Researcher: The target is an SDR family NAD(P)-dependent oxidoreductase from Campylobacter coli.

Target sequence: MVINASDQCFVGKPNSFAYGLTKGALGQITKSLSLDLAPKIRINAVCAGTIKTPMAERLFQDFANITHGGNTDFYWQNEAEKYPLKKVGQANEVAELIYFLASPKASFITGGLYLIDGGLTAGIPH

Starting minibinder: SRSIYLDLKNPEAKRIVARTLIRHLRRNRNDPEKREILAEFAEEVIASMLASPENREAGEEYRRALEEILAQ

Modelled complex:
């Protein structure tokens, strides 16, 4: 079995993400839980960049209504420019990774921290 | 930002994970960053258990344990 954890309640915790996958608190927790839950339960973490979700669209719409006459293209374009792939992620793209990690096809995968971030963190850490 | 998704459909797996999270939280209570992450994971699993009749009693037990740890 695969456990994927949401950090939607963790908005404002970039430090764990910024300090890398293996030495940050999230990475250490993922590894230690995977050892304690093996072999019965597999655990992996998914770390996404900005994903185009109804929540993110609503947030950008609110900002655009204040600053750009209700046009959200400015905010999406600025966000996309932060990424080497020059786009934000789609909800189905993250869902495909989660589905794979949860499936029997990932039976030899546990204790991993997996970025789906358009290459954002591949460069120099902050 | 990062995203961790917790998908536990099996009632027995929920109990095992919640118990393990509580043990790790006790072990790491003096590490503020790990404590916060572990507490948020435990809260999510316990809430899912409380929503299920099969797990409600165990969910109440783990909720009390979580509250005790966080009061320290």
């Amino acid at each position: 079995m695969v456990i994927n954890a949401s950090d939607q309640c963790f908005v404002g915790k970039p430090n764990s993400f910024a300090y890398g996958l293996t030495k940050g608190a999230l990475g250490q927790i993922t590894k230690s839980l995977s050892l304690d839950l093996a072999p019965k339960i597999r655990i992996n973490a998914v770390c996404a960049g900005t994903i185009k979700t109804p929540m993110a669209e609503r947030l950008f719409q609110d900002f655009a209504n204040i600053t750009h006459g209700g046009n959200t293209d400015f905010y999406w374009q600025n966000e996309a420019e932060k990424y080497p792939l020059k786009k934000v992620g789609q909800a189905n793209e993250v869902a495909e990774l989660i589905y794979f990690l949860a499936s029997p096809k990932a039976s030899f995968i546990t204790g991993g921290l997996y970025l789906i971030d358009g290459g954002l963190t591949a460069g120099i850490p902050h | 930002s990062r995203s961790i998704y917790l998908d536990l459909k099996n009632p027995e797996a929920k109990r095992i994970v919640a118990r393990t999270l509580i043990r790790h939280l006790r072990r790491n209570r003096n590490d503020p960053e790990k404590r916060e992450i572990l507490a948020e994971f435990a809260e999510e699993v316990i809430a899912s258990m409380l929503a299920s009749p099969e797990n409600r009693e165990a969910g109440e037990e783990y909720r009390r344990a979580l509250e005790e740890i966080l009061a320290q």

Modeller: All structures and binding outcomes here are computed, not measured.

Researcher: Would you expect serine 1 to arginine and leucine 38 to glutamine to loosen this binder's hold?

Modeller: Yes, the predicted hold loosens greatly. Binder Ser1 has no steady contact, but Leu38 rests against target Ile29, where a polar glutamine may fit poorly. The variant cannot be placed reliably, so that is an inference.

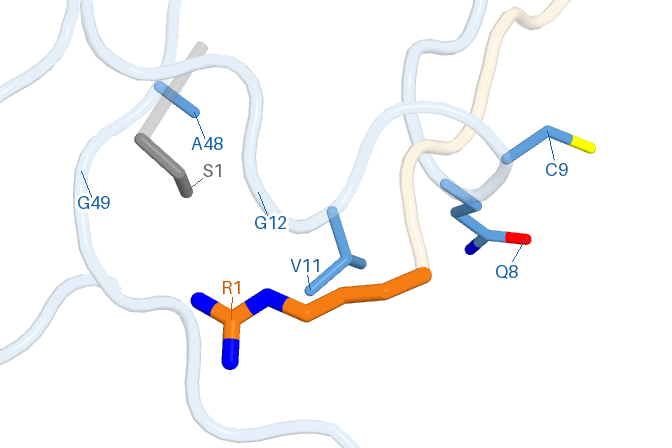
Serine 1 to arginine, overlaid on the earlier pose, with the old side chain gray, the new orange, and target residues including Gln8 and Ala48 blue. Only one of the repeated predictions is pictured each time, with dashes for its possible hydrogen bonds; a bond that most other predictions lack is treated as absent in the text.

Researcher: Would serine 1 to threonine, tyrosine 5 to asparagine, lysine 34 to isoleucine and glutamate 40 to leucine make binding worse or better?

Modeller: Far worse, by prediction, with no dependable pose. Binder Tyr5 originally covers target Ile98, and binder Lys34 hydrogen-bonds to target Gln28. Asparagine offers less nonpolar surface and isoleucine's side chain cannot hydrogen-bond, so either could contribute.

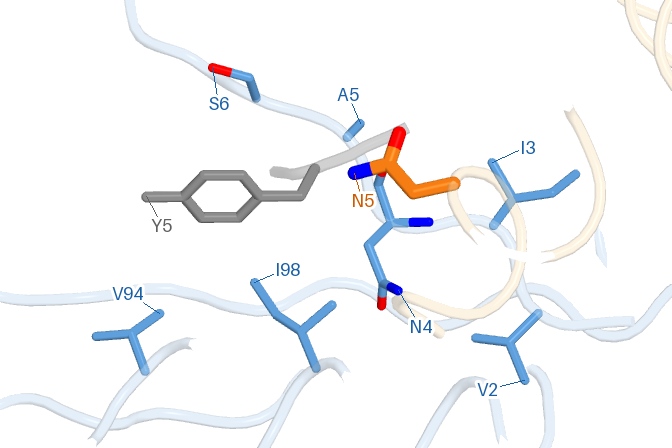
Tyrosine 5 to asparagine, overlaid on the earlier pose near target Val94 and Ile98.

Researcher: If you tried leucine 6 to glycine and isoleucine 37 to valine, what would you anticipate?

Modeller: A large predicted decline, leaving the placement uncertain. Binder Ile37 sits against target Ala25, Leu26 and Ile29, a patch valine may underfill. Binder Leu6 has no steady contact, though glycine could destabilize its strand.

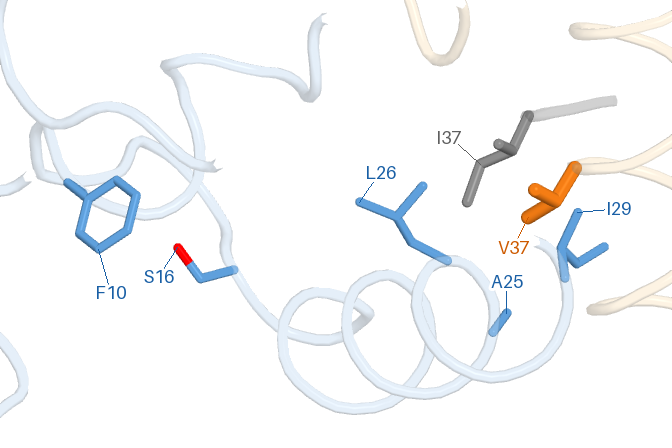
Isoleucine 37 to valine beside target Ala25, Leu26 and Ile29.

Researcher: Would arginine 2 to glutamine, tyrosine 5 to aspartate, isoleucine 37 to methionine and leucine 38 to isoleucine loosen the hold?

Modeller: Yes, sharply in the prediction, and no clear pose emerges. Aspartate may put a charge against target Ile98, while the edits at binder positions 37 and 38 reshape the surface that meets target Ile29.

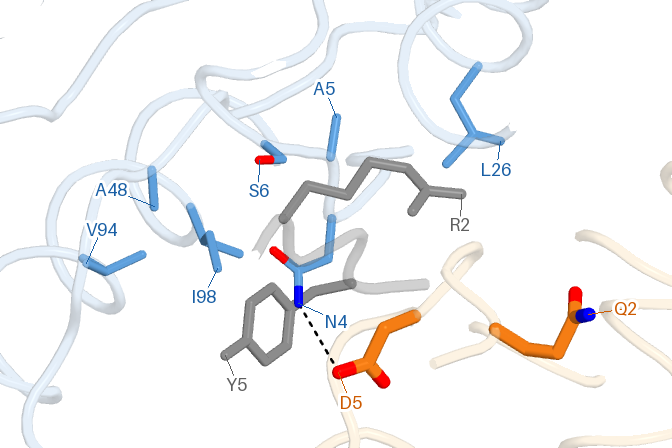
Tyrosine 5 to aspartate and arginine 2 to glutamine, with target Asn4, Leu26 and Ile98.

Researcher: Is binding worse or better with arginine 2 to tyrosine and alanine 13 to glutamate?

Modeller: Better, as computed, and both edits carry forward. Binder Arg2 only grazes the target, whereas Tyr2 lies against target Ala5, Gln8 and Leu26, plausibly burying its ring. The pose shifts, and binder Glu13 and Val17, on the first helix, now press on target Ile41. Neither edit can be credited alone.

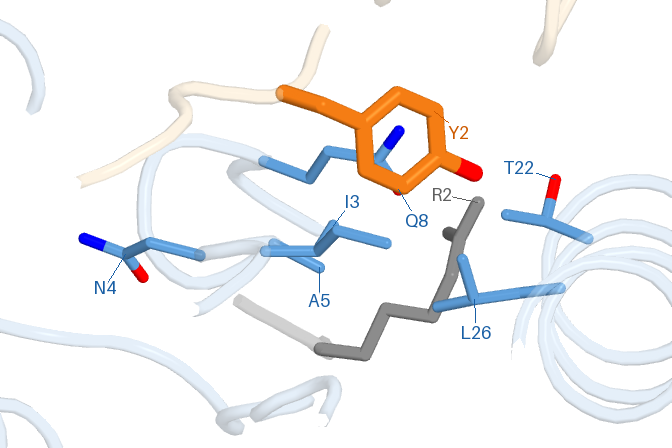
Arginine 2 to tyrosine near target Ala5, Gln8 and Leu26, with the old binder overlaid on the new pose.

Researcher: What would you anticipate from serine 1 to glutamine and glutamate 12 to aspartate?

Modeller: A predicted decline from the best design so far. Binder position 1 loses its backbone hydrogen bond to target Gln8, and position 12 its salt bridge to target Lys40, perhaps because aspartate is too short. The binder's first helix also loses packing against target Leu37 and Ile41.

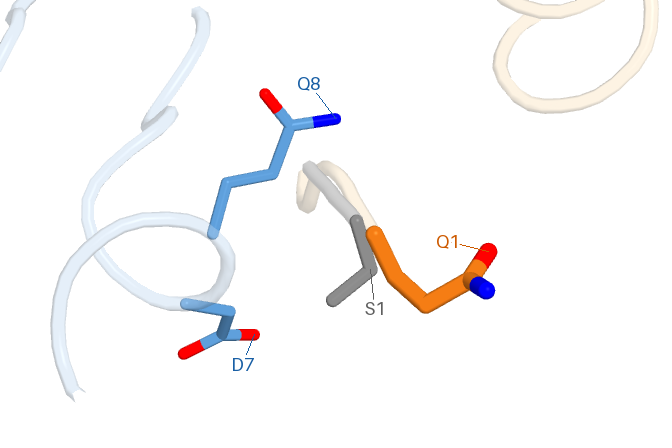
Serine 1 to glutamine beside target Asp7 and Gln8.

Researcher: Would histidine 24 to phenylalanine and leucine 38 to histidine loosen the hold?

Modeller: Yes, the modelled hold loosens, in a different pose. Binder Phe24 lacks histidine's hydrogen bond to target Asp36 and its contact with target Leu33. Binder His38 still meets target Ile29 and bonds to target Ser32, apparently without compensating.

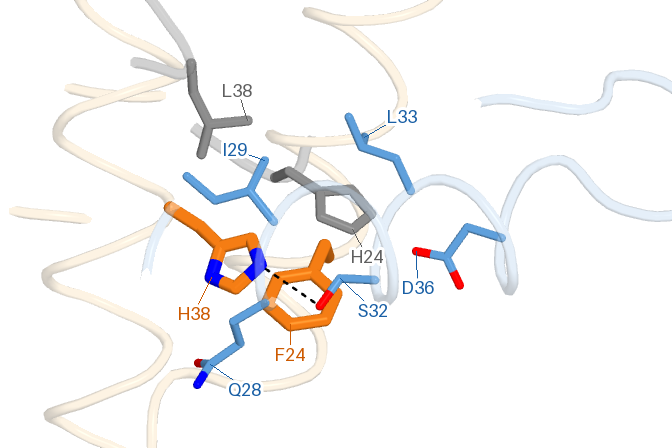
Histidine 24 to phenylalanine and leucine 38 to histidine, with target Ile29, Ser32 and Asp36.

Researcher: Would tyrosine 5 to phenylalanine, leucine 6 to isoleucine, leucine 21 to glutamate and phenylalanine 41 to alanine make binding worse or better?

Modeller: Far worse in the prediction, with no trustworthy pose. Beforehand, binder Tyr5 and Leu6 touch the target's first residues, binder Leu21 meets target Leu33, and binder Phe41 covers target Ile3 and Leu26. Removing that ring while adding a charge could spoil the nonpolar packing.

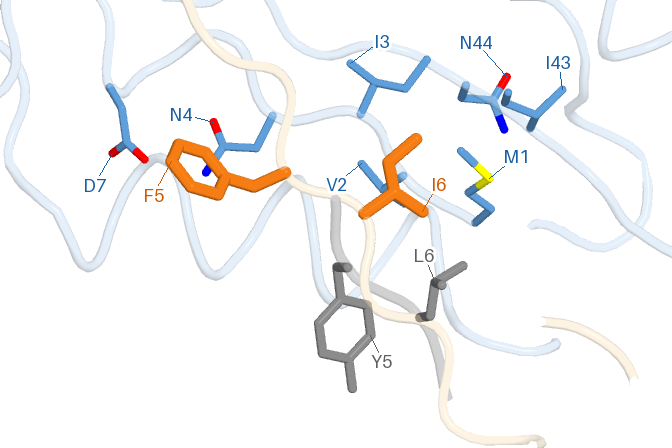
Tyrosine 5 to phenylalanine and leucine 6 to isoleucine, overlaid on the earlier pose near target Met1 and Val2.

Researcher: What if you tried glutamate 33 to glutamine and leucine 38 to valine?

Modeller: I would expect a steep decline. In the binder's second helix, Glu33 touches target Leu21 and Leu38 touches target Ile29. Valine is shorter and less suited to helices, which may matter, but the new contacts are uncertain.

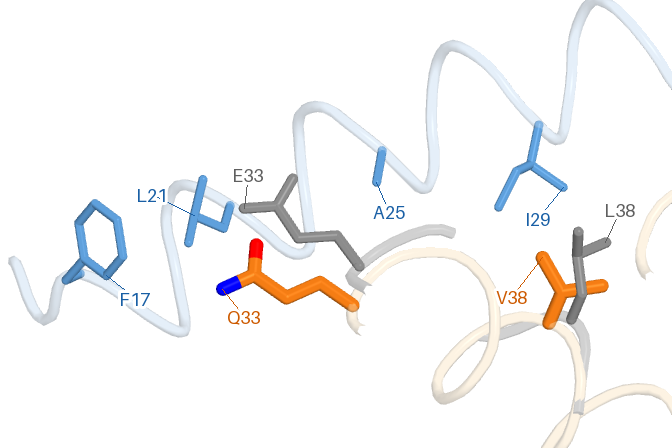
Glutamate 33 to glutamine and leucine 38 to valine, overlaid on the earlier pose near target Leu21 and Ile29.

Researcher: Would serine 3 to tyrosine, tyrosine 5 to valine, leucine 21 to glutamine and glutamate 36 to arginine loosen the hold?

Modeller: No, the predicted hold tightens, and all four carry forward. The pose shifts, and the backbones of binder positions 3 and 5 switch partners from target Asn4 and Val2 to target Val46 and Asn44. Binder Tyr3 covers target Val46, Val94 and Ile98, while binder Val5 meets target Ile98, Leu101 and Ala102. Binder Gln21 and Arg36 only brush the target, so the strand's hydrophobic fit seems the likelier cause, though no edit is isolated.

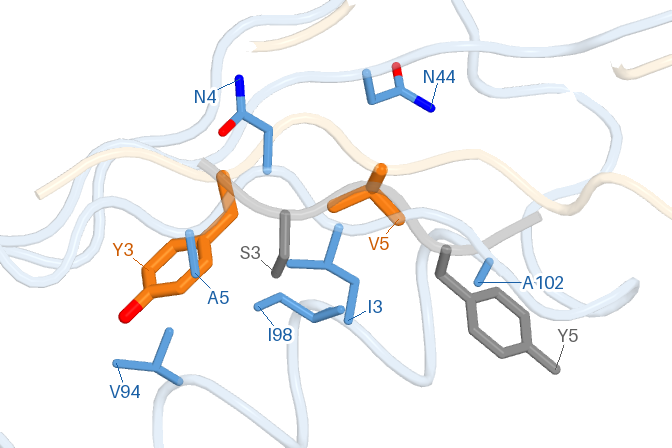
Serine 3 to tyrosine and tyrosine 5 to valine near target Asn44, Val94 and Ile98, with the old binder overlaid on the new pose.

Researcher: Is binding worse or better with isoleucine 4 to lysine, aspartate 7 to phenylalanine, leucine 38 to lysine and glutamate 40 to aspartate?

Modeller: Far worse, as modelled, without a reliable pose. Binder Ile4 lies against target Leu26 and Ile43, and binder Leu38 against target Ile29. Burying charged lysines at those sites is probably costly.

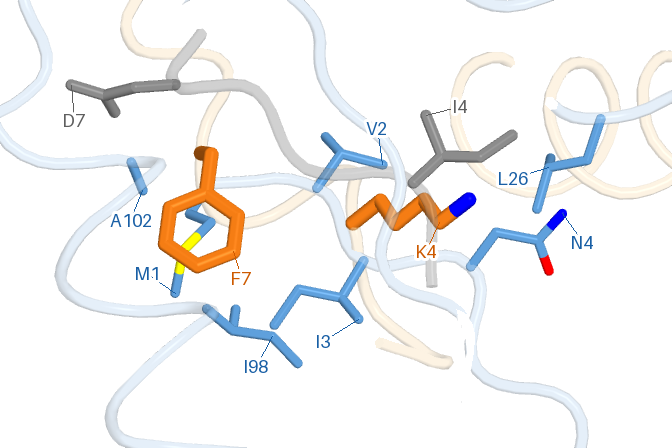
Aspartate 7 to phenylalanine and isoleucine 4 to lysine, overlaid on the earlier pose near target Met1, Leu26 and Ala102.

Researcher: What would you anticipate from tyrosine 2 to arginine, tyrosine 3 to serine, isoleucine 4 to phenylalanine and leucine 6 to isoleucine?

Modeller: A large computed decline, with the pose unresolved. The binder gives up the tyrosines covering target Leu26, Val46, Val94 and Ile98, and reshapes side chains that meet target Ile43. Any of these could upset the strand's fit.

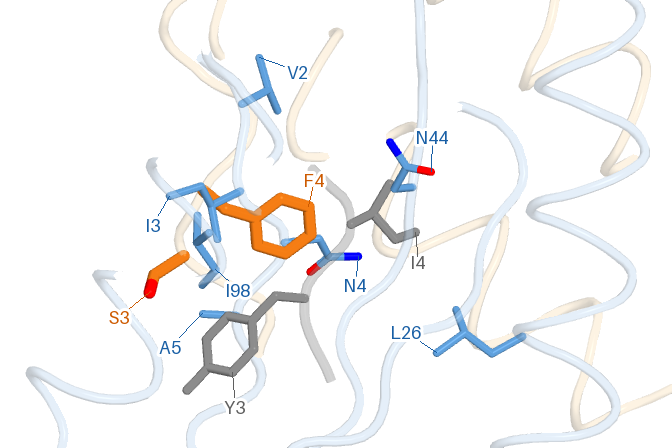
Tyrosine 3 to serine and isoleucine 4 to phenylalanine, overlaid on the earlier pose near target Leu26, Asn44 and Ile98.

Researcher: Would serine 1 to asparagine, tyrosine 2 to phenylalanine, isoleucine 37 to leucine and glutamate 40 to glutamine loosen the hold?

Modeller: Yes, the predicted hold is much looser. Binder position 1 loses a hydrogen bond to the backbone of target Gln8. Yet binder Phe2 adds contacts with target Ala5, Ser6 and Cys47, binder Leu37 keeps the same partners, and binder Gln40 reaches target Ala5. The contacts don't explain so large a drop.

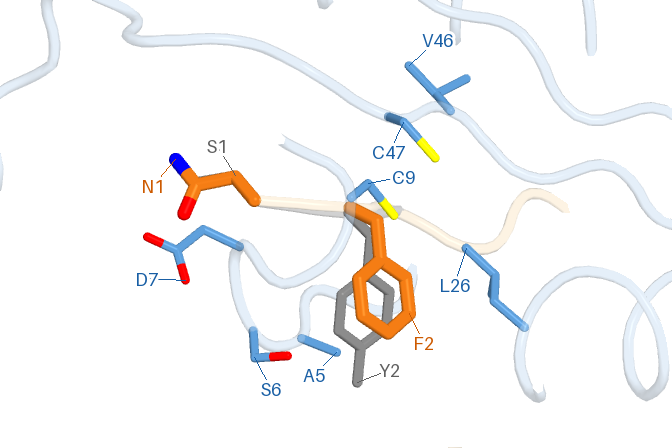
Tyrosine 2 to phenylalanine and serine 1 to asparagine, with target Ala5, Ser6, Leu26 and Cys47.

Researcher: Would isoleucine 4 to valine and leucine 8 to valine make binding worse or better?

Modeller: Far worse, by prediction. Binder Ile4 reaches target Leu26 and Ile43, and Leu8, in the binder's loop, reaches target Ile41. Valines may fall short, although there is no firm pose to confirm it.

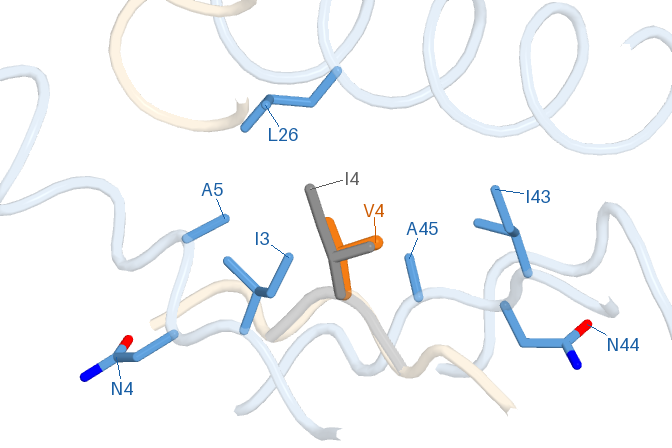
Isoleucine 4 to valine among target Ile3, Leu26 and Ile43.

Researcher: What if you tried valine 17 to alanine, arginine 23 to lysine, glutamate 40 to glutamine and glutamate 44 to arginine?

Modeller: Predicted binding declines steeply. Binder Ala17 only skims target Leu37 and Ile41, where valine fits against both. Binder Lys23 loses the salt bridge to target Asp36, suggesting that arginine's reach matters beyond its charge. Binder Gln40 gains target Ala5 while binder Arg44 loses target Asn4, and this round cannot separate the effects.

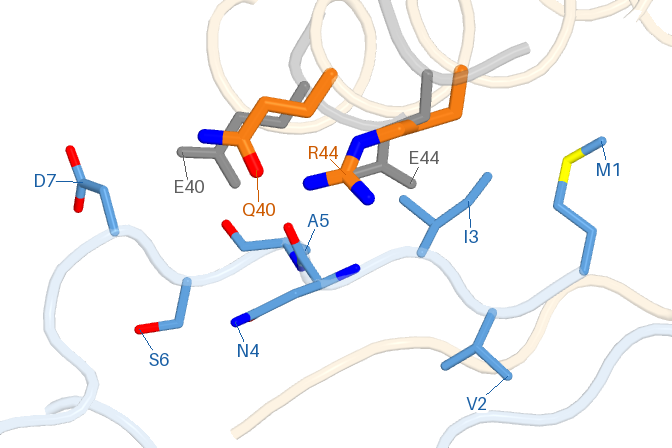
Glutamate 44 to arginine and glutamate 40 to glutamine, with target Ile3, Asn4 and Ala5.

Researcher: Would tyrosine 2 to tryptophan, glutamate 33 to lysine, glutamate 40 to aspartate and valine 45 to glutamate loosen the hold?

Modeller: Yes, greatly, as modelled, and the placement becomes uncertain. Tryptophan may be too bulky beside target Leu26, and lysine may forfeit binder Glu33's hydrogen bond to target Thr22. The other two positions have no steady contacts beforehand.

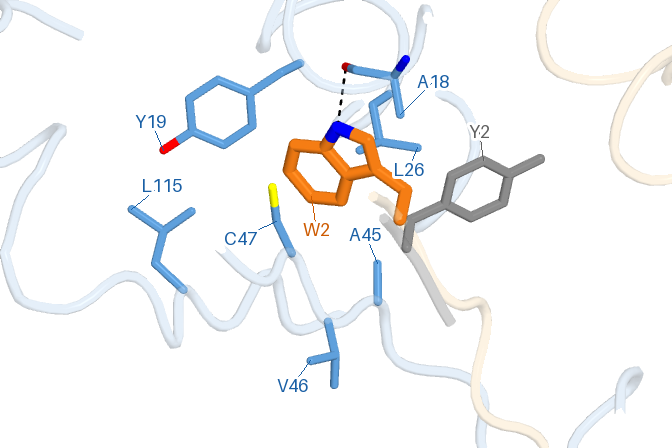
Tyrosine 2 to tryptophan near target Leu26, Val46 and Cys47.

Researcher: Is binding worse or better with tyrosine 2 to arginine, valine 5 to tyrosine, leucine 6 to isoleucine and glutamate 13 to alanine?

Modeller: Far worse in the prediction, with no settled pose. The edits at binder positions 2 and 13 probably give up packing against target Leu26 and Ile41. Tyrosine may also crowd the site binder Val5 occupies beside target Ile98, Leu101 and Ala102.

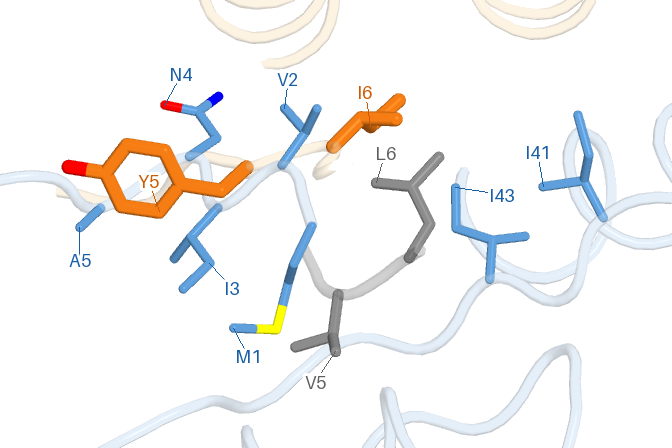
Valine 5 to tyrosine and leucine 6 to isoleucine, overlaid on the earlier pose near target Val2, Ile41 and Ile43.

Researcher: What would you anticipate from threonine 20 to alanine, glutamate 33 to tyrosine, phenylalanine 41 to methionine and glutamate 44 to serine?

Modeller: A predicted improvement, and all four carry forward. Binder Tyr33 trades a hydrogen bond to target Thr22 and contact with target Ala25 for packing against target Leu21 and Thr22. Binder Met41 keeps target Leu33 and exchanges target Ile43 for Ile29. Binder Ala20 and Ser44 touch less than before. The broad ring and flexible methionine may suit the target helix, but their shares are unknown.

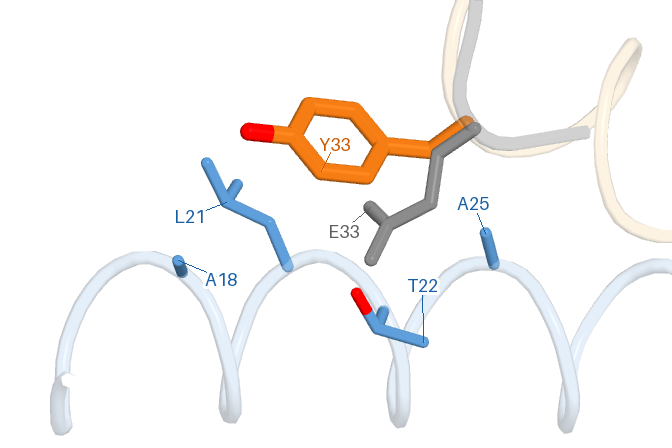
Glutamate 33 to tyrosine beside target Leu21, Thr22 and Ala25.

Researcher: Would tyrosine 2 to glutamine and glutamate 13 to asparagine loosen the hold?

Modeller: Yes, the computed hold loosens greatly. Binder Gln2 adds a backbone bond to target Ser6 but loses the ring's packing against target Ala5 and Ser6. Binder Asn13 no longer reaches target Lys40, and binder Asp7 loses contacts with target Ile41 and Arg42. These losses appear to outweigh the added bond.

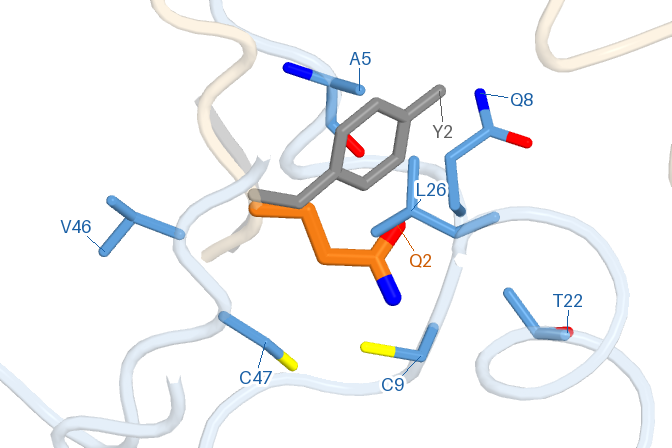
Tyrosine 2 to glutamine near target Ala5, Gln8 and Leu26.

Researcher: Which design comes out best overall?

Modeller: The one combining rounds 5, 10 and 18, predicted to bind far better than the start, with a confidently modelled interface.

Its sequence: SYYIVLDLKNPEEKRIVARAQIRHLRRNRNDPYKRRILAEMAESVIASMLASPENREAGEEYRRALEEILAQ

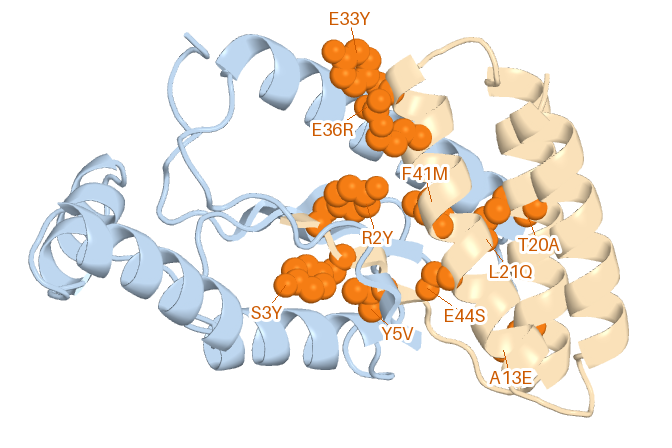
The final complex, with the target pale blue, the binder pale orange and side chains that differ from the start as orange spheres.

Researcher: What does this target want from a binder?

Modeller: The predictions favor a binder strand whose backbone pairs with both target Met1 to Ala5 and target Arg42 to Ala48. Its preferred side chains are Tyr2 against target Ala5 and Leu26, Tyr3 against target Val94 and Ile98, a compact Val5 by target Leu101, and hydrophobic Ile4, Leu6 and neighboring Leu8 around target Ile43 and Ile41.

On the binder's helices, they favor Glu13's long side chain and nonpolar Val17 against target Ile41, Arg23 and His24 bonding to target Asp36, and Lys34 bonding to target Gln28. Binder Tyr33 supplies a ring by target Leu21, while nonpolar binder Ile37, Leu38 and Met41 surround target Ile29.

They disfavor charged or shorter residues at binder positions 4 and 38, and losing the bonds to target Asp36. Every variant replacing binder Tyr2, Ile4, Ile37 or Leu38 is predicted to bind worse, even with similar side chains. Since edits always come in groups, these preferences remain inferences.